The target was an ABM domain-containing protein from Gammaproteobacteria.

Target sequence: MFEQGLFITAELQVKPDIDLDTAIAAIHSFCEGMNSEKGCSMALPLQDRENPRRFIFWERYEDKAAFEHHFQAEHTQKFIQSGLTELVQAFETQLLTEQK

Starting nanobody, numbered sequentially along the chain: QVQLQESGGGLVQAGGSLRLSCAASGFTFDVYLYGWYRQAPGKEREFVAAITGGGVTVYADSVKGRFTISRDNAKNTVYLQMNSLKPEDTAVYYCAALLRNSGRIRRYWGQGTQVTVSS

The predicted pose of the binder on its target:
Amino acid sequence: MFEQGLFITAELQVKPDIDLDTAIAAIHSFCEGMNSEKGCSMALPLQDRENPRRFIFWERYEDKAAFEHHFQAEHTQKFIQSGLTELVQAFETQLLTEQK
Amino acid sequence: QVQLQESGGGLVQAGGSLRLSCAASGFTFDVYLYGWYRQAPGKEREFVAAITGGGVTVYADSVKGRFTISRDNAKNTVYLQMNSLKPEDTAVYYCAALLRNSGRIRRYWGQGTQVTVSS
């Protein structure tokens, strides 16, 4: 069970001309980098079972400042520069918790 | 409602310089990343440069040392200073922004501005 934080769900599409195994290796490396960020406690890449070029990322950051810092990280810069994927959409969310 | 408008493109001789501007308009929004991309005829769109909200810059290898991305937060504007231009830099240049709108993080694209570098 995670503590409350800023949860990101992101959908990425590997571009049609990109070798899928190359993209998968880059996605793993990117997620390893995210999991090493002090303010990031989860970065889990999920692959669509029917469309292998579609990926969902589940990410948890301590807060919005931690998420903004994520864009300064070298692994994030490398992933952006690679141009292997397109961002389809993403959502900033929080845990749905019951208070009783 | 989010709009990105590029300007500053044109015809320039090899070795010359151009400065592209991209003005973001709309309601208040959080911008995480601005970027520049380019597309030459018959080729895929390629990454050129990006700048984060914190001011960290990333460049494609083909433009490092020649191009500089910067931003002016007060004007919601991002710039691309292009120096030492080569014929290979000829393309339509697109501005992009990654920002939150109505609780969603989305990438928005401008309409593009033509840059033509003659030898």

All structures and effects on binding described here were computed, not measured in a laboratory.

The first candidate, Y32G, greatly reduced predicted binding relative to the starting design. In CDR1, Tyr32 had hydrogen-bonded to target Lys64 and Glu92 and rested against target Lys64, Phe67, Glu68 and Phe71. With glycine, no reliable complex emerged, probably because both the ring and its hydroxyl were gone.

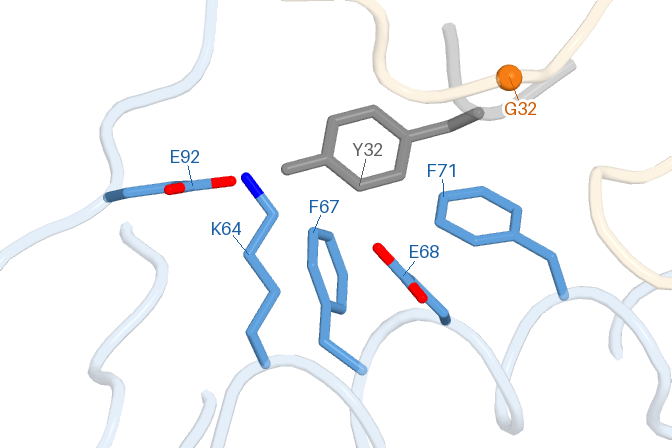
Y32G laid onto the earlier pose, with the old side chain gray, the new residue orange, and target Lys64, Phe67, Glu68, Phe71 and Glu92 blue. These views use one predicted model apiece and draw its polar contacts as dashes; the text follows the consensus of the predictions, so the two can differ.

The outcome of T52N was no real change in predicted binding. In CDR2, Thr52 had leaned on target Phe71, whereas the more polar asparagine only grazed that ring and target Gln72. Binder Tyr32 also lost its hydrogen bond to target Lys64, at no apparent cost. The starting design remained the parent.

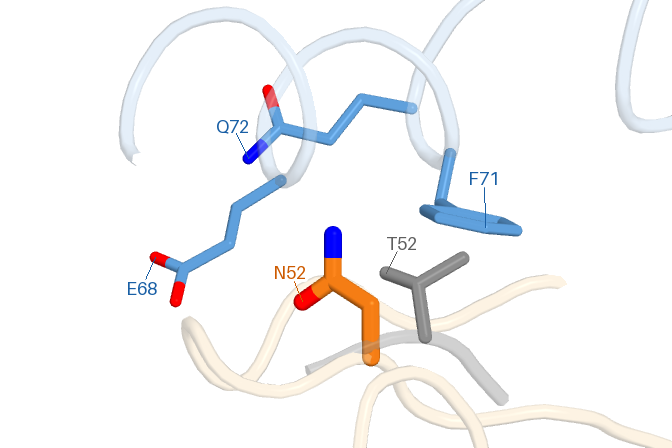
T52N beside target Glu68, Phe71 and Gln72.

With G53K, predicted affinity rose. Gly53 in CDR2 had made no lasting contact, but lysine lay against target Glu68 and formed a salt bridge with it. Pairing with this acidic helix residue probably explained the gain, and the candidate became the parent.

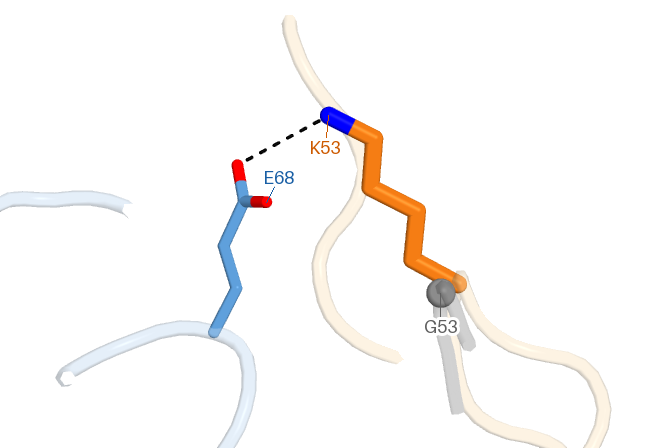
G53K beside target Glu68.

Following L33W/T52L/V58L, the nanobody was predicted to bind far more weakly. Binder Leu33 had contacted target Ile80, binder Thr52 target Phe71 and Gln72, and binder Val58 target Gln77 and Gln81. The candidate could not be placed with confidence. Larger side chains may have crowded this helical surface, but no single substitution could be blamed.

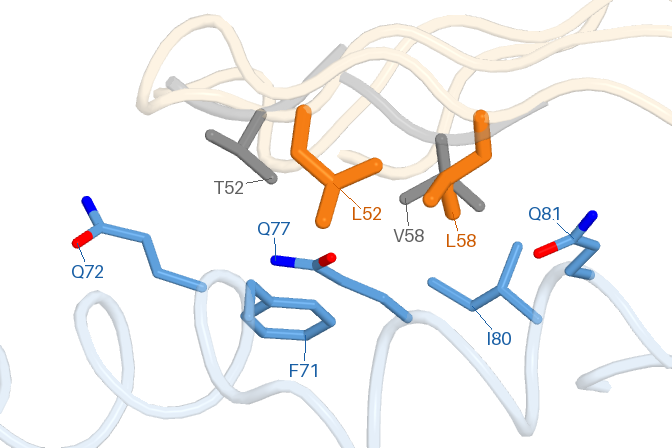
T52L/V58L with target Phe71, Gln72, Gln77, Ile80 and Gln81.

The verdict on G54R was greatly reduced predicted binding. Gly54 in CDR2 had only brushed target Gln72, and arginine left no dependable complex. So faint a contact did not explain the loss, although a bulky positive side chain beside binder Lys53 may have been hard to accommodate.

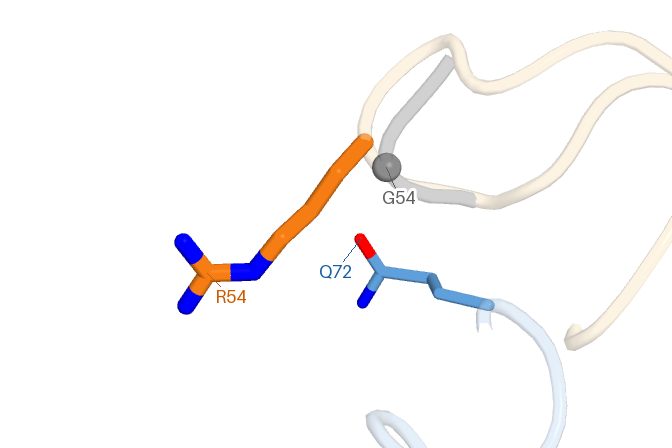
G54R beside target Gln72.

Candidate V56T/L99M/R100K and the parent were expected to bind about equally. In CDR2, Thr56 met target Gln72 as valine had, while in CDR3 neither Leu99 nor Met99 engaged the target steadily. Binder Lys100 kept arginine's salt bridge to target Glu92, suggesting that either positive residue could serve. These substitutions were not retained.

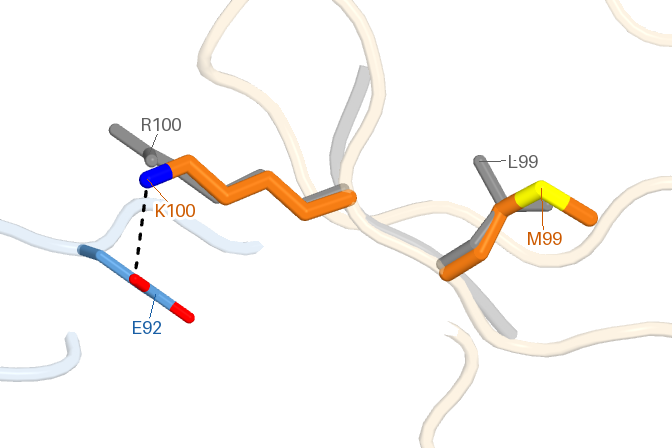
L99M/R100K with target Glu92.

The effect of K53S/G54E was weaker modelled binding than the parent's. Binder Ser53 gave up the salt bridge to target Glu68 and scarcely reached target Gln72, against which binder Glu54 now settled. Given the earlier gain from lysine, the lost charge pair was the likely cause, though this candidate did not isolate it.

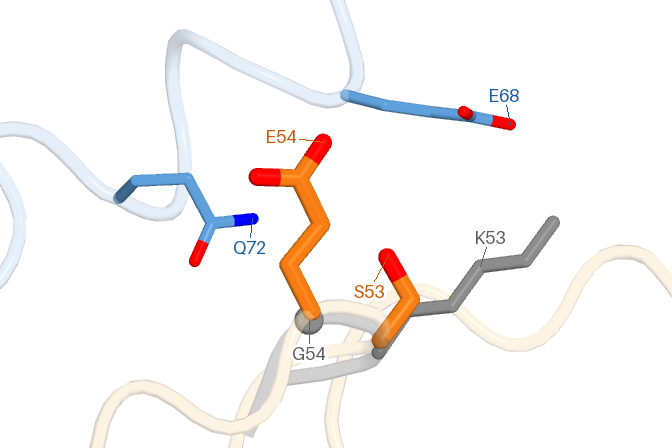
K53S/G54E beside target Glu68 and Gln72.

G103S brought no real change in predicted binding. Gly103 in CDR3 had skimmed target Ala90 and Phe91, while serine formed a backbone-to-backbone hydrogen bond with Glu92 on the same target strand. The added bond gave no evident benefit, and the parent stood.

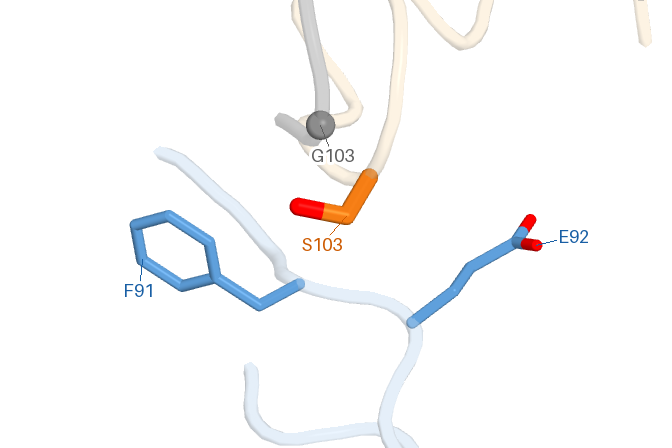
G103S beside target Phe91 and Glu92.

With D30P/I105P, predicted affinity fell sharply. Asp30 in CDR1 had formed a salt bridge with target Lys64. Ile105 in CDR3 had nestled against target Phe67, Ala90 and Glu92 and hydrogen-bonded, backbone to backbone, with that alanine. No credible complex remained. Proline restricts the backbone and lacks an amide hydrogen, so either substitution could have disrupted its loop.

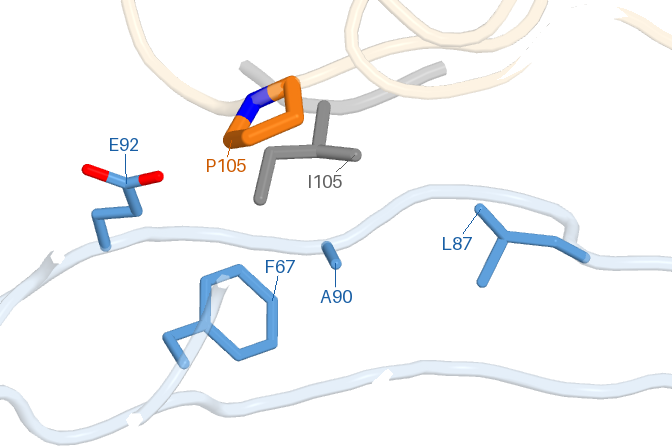
I105P laid onto the earlier pose, with target Phe67, Leu87, Ala90 and Glu92.

After L98V/R100K/I105F, the nanobody was expected to bind much more weakly. Binder Leu98 had rested on target Phe71 and binder Ile105 on target Phe67, Ala90 and Glu92, but the candidate had no trustworthy pose. Since R100K had been tolerated earlier, the resized hydrophobic side chains were the likelier causes.

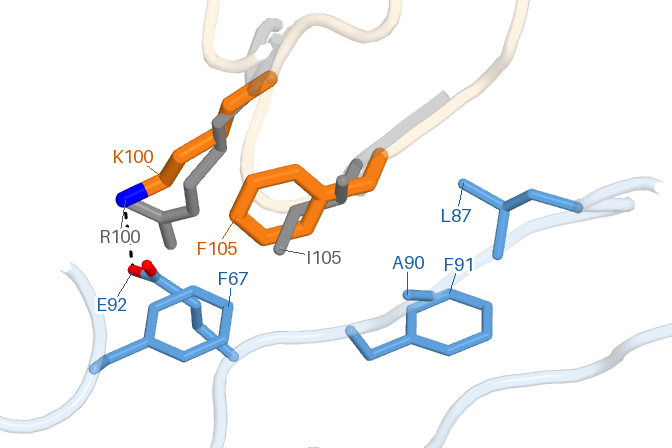
R100K/I105F with target Phe67, Leu87, Ala90, Phe91 and Glu92.

For L98F/R104L, the verdict was a large drop in predicted binding. These CDR3 positions had contacted target Phe71 and Phe91, respectively, and afterwards the nanobody's placement was uncertain. A rigid ring may have fitted poorly at position 98, or leucine may have failed to replace arginine's long, polar side chain.

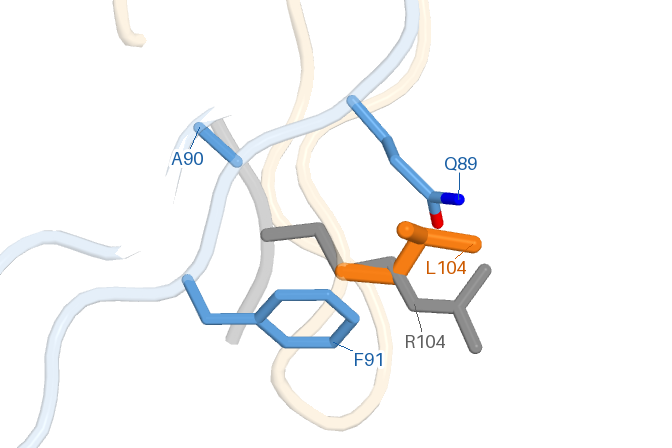
R104L beside target Gln89, Ala90 and Phe91.

Set against the parent, R107F was predicted to bind about the same. Arg107 in CDR3 had only grazed target Leu87, and phenylalanine found no steady partner, so little was exchanged. The parent was kept.

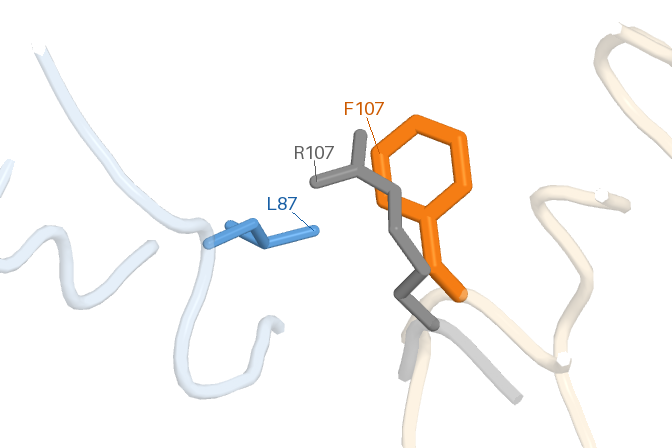
R107F beside target Leu87.

V58I/G103S/R107Y greatly improved modelled binding and became the parent. In CDR2, Ile58 kept valine's contacts with target Gln77 and Gln81 and also reached the hydrophobic target Ile80. In CDR3, Tyr107 lay against target Leu87, and Ser103 again bonded to the backbone of target Glu92. Because G103S alone had been neutral, fuller hydrophobic packing was a plausible explanation, although the individual contributions were unresolved.

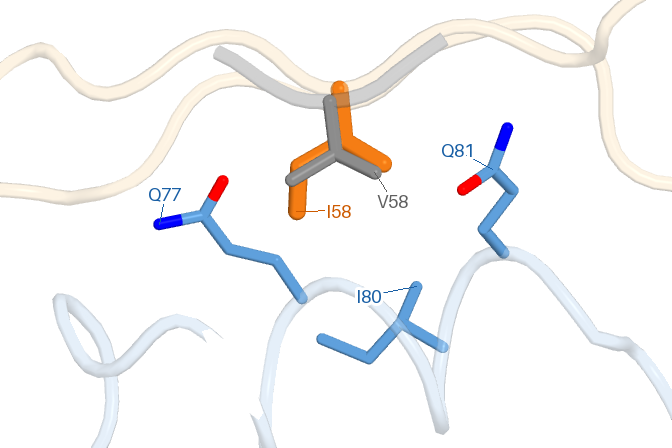
V58I beside target Gln77, Ile80 and Gln81.

The outcome of G54E/Y107F was essentially unchanged predicted binding. Binder Glu54 met target Gln72 more fully than glycine had, and binder Phe107 preserved the contact with target Leu87, suggesting that the tyrosine hydroxyl was dispensable. Neither substitution was carried forward.

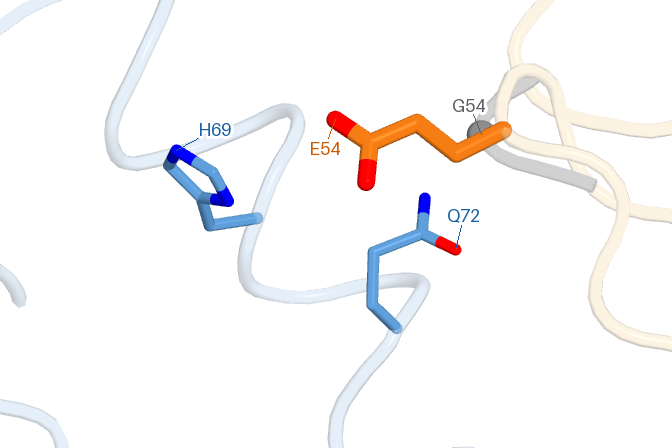
G54E beside target His69 and Gln72.

With T52P/Y107R, computed affinity dropped steeply. Binder Pro52 traded threonine's hydrogen bond to target Gln72 for contact with target Phe71. The neighbouring binder backbone now bonded to target Gln72, while binder Val56 lost its contacts, suggesting a shifted CDR2. Binder Arg107 exchanged packing against target Leu87 for a salt bridge to target Glu86. The new interactions apparently did not compensate, and either substitution could have been responsible.

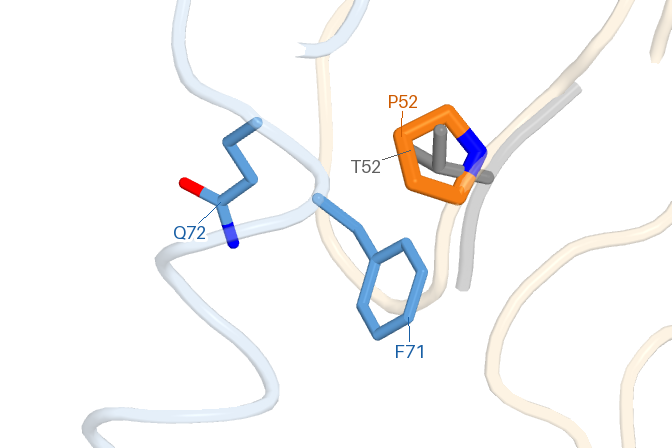
T52P beside target Phe71 and Gln72.

Following T28L/T57L, the nanobody was predicted to bind more strongly, and this candidate became the parent. Position 28 in CDR1 had no steady target contact before or after, and position 57 in CDR2 still only brushed target Gln77. Binder Thr52 even lost its hydrogen bond to target Gln72. The contacts did not explain the gain.

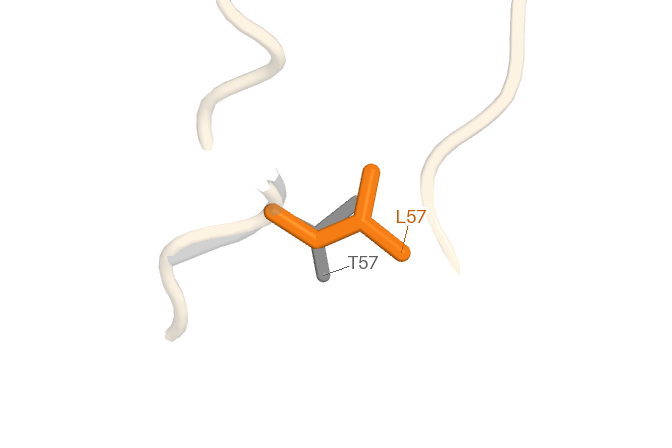
T57L, with no target residue near enough to be drawn.

The verdict on R100Y was reduced predicted binding. In CDR3, Tyr100 still touched target Glu92 but could not form arginine's salt bridge, and binder Ser103 lost its backbone bond to that residue. These losses apparently outweighed both the relief of repulsion near target Lys64 and new contacts from CDR1 and CDR2.

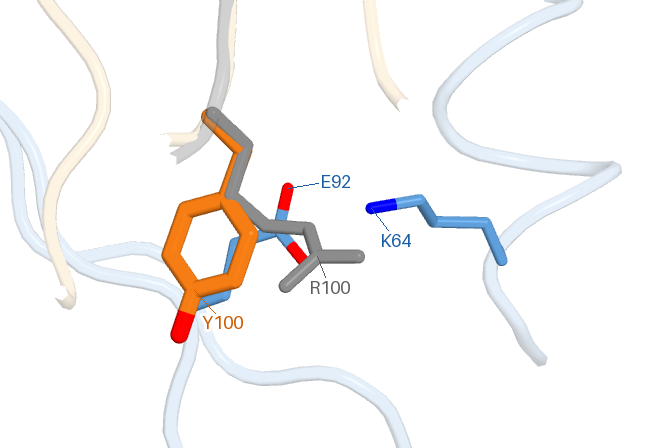
R100Y beside target Lys64 and Glu92.

Compared with the parent, I58T/L98V was expected to bind far more weakly. Binder Thr58 hydrogen-bonded to target Gln77 but gave up isoleucine's packing against target Gln77, Ile80 and Gln81, and framework Phe47 also lost touch with target Ile80. Binder Val98 still reached target Phe71. Poorer hydrophobic coverage was a plausible cause, though L98V had also been part of an earlier large loss and could not be excluded.

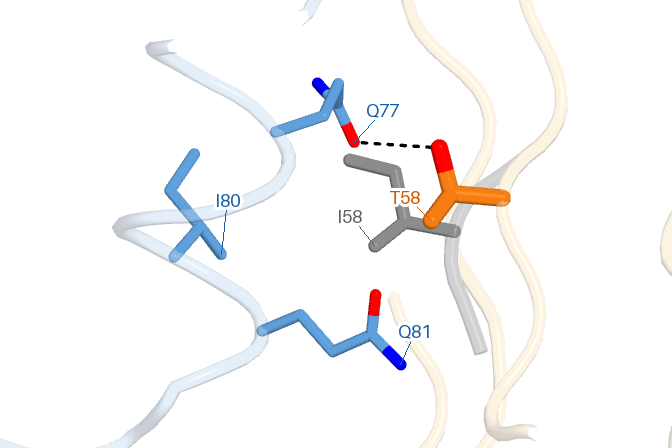
I58T beside target Gln77, Ile80 and Gln81.

The best design overall carried T28L/G53K/T57L/V58I/G103S/R107Y. It was predicted to bind far better than the starting nanobody, with a confidently modelled interface.

Final sequence: QVQLQESGGGLVQAGGSLRLSCAASGFLFDVYLYGWYRQAPGKEREFVAAITKGGVLIYADSVKGRFTISRDNAKNTVYLQMNSLKPEDTAVYYCAALLRNSSRIRYYWGQGTQVTVSS

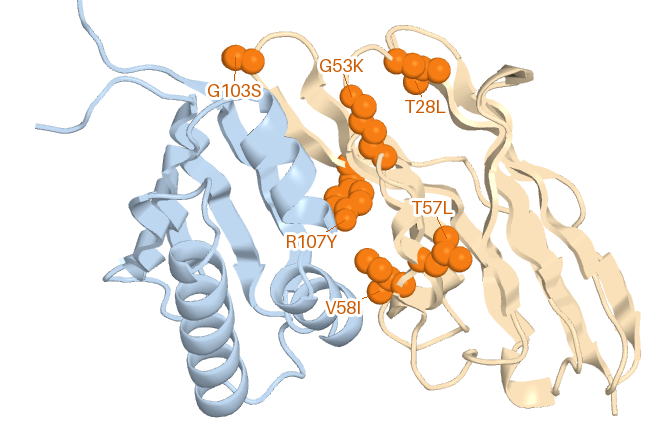
The whole final complex, with the target pale blue, the binder pale orange and side chains that differ from the start as orange spheres.

Against this target, the predictions favored hydrophobic coverage of both helices and strands, supported by matched charges. On the helices, this meant binder Tyr32 against target Phe67 and Phe71, binder Leu98 against target Phe71, and binder Phe47 and Ile58 against target Ile80. On the strands, it meant binder Ile105 paired with the backbone of target Ala90, binder Arg104 against target Phe91, and an aromatic ring at binder position 107 against target Leu87. Support for most of these came from contacts and combined substitutions, and the leucines at binder positions 28 and 57 helped as a pair for no visible reason.

The clearest predicted preferences, from single substitutions, were for keeping binder Tyr32 and for positive side chains at binder positions 53 and 100, facing target Glu68 and Glu92. The predictions disfavored arginine at binder position 54. They also went against combinations that put proline into the contacting loops, enlarged binder positions 33, 52 and 58 together, or replaced binder Leu98 or Ile105.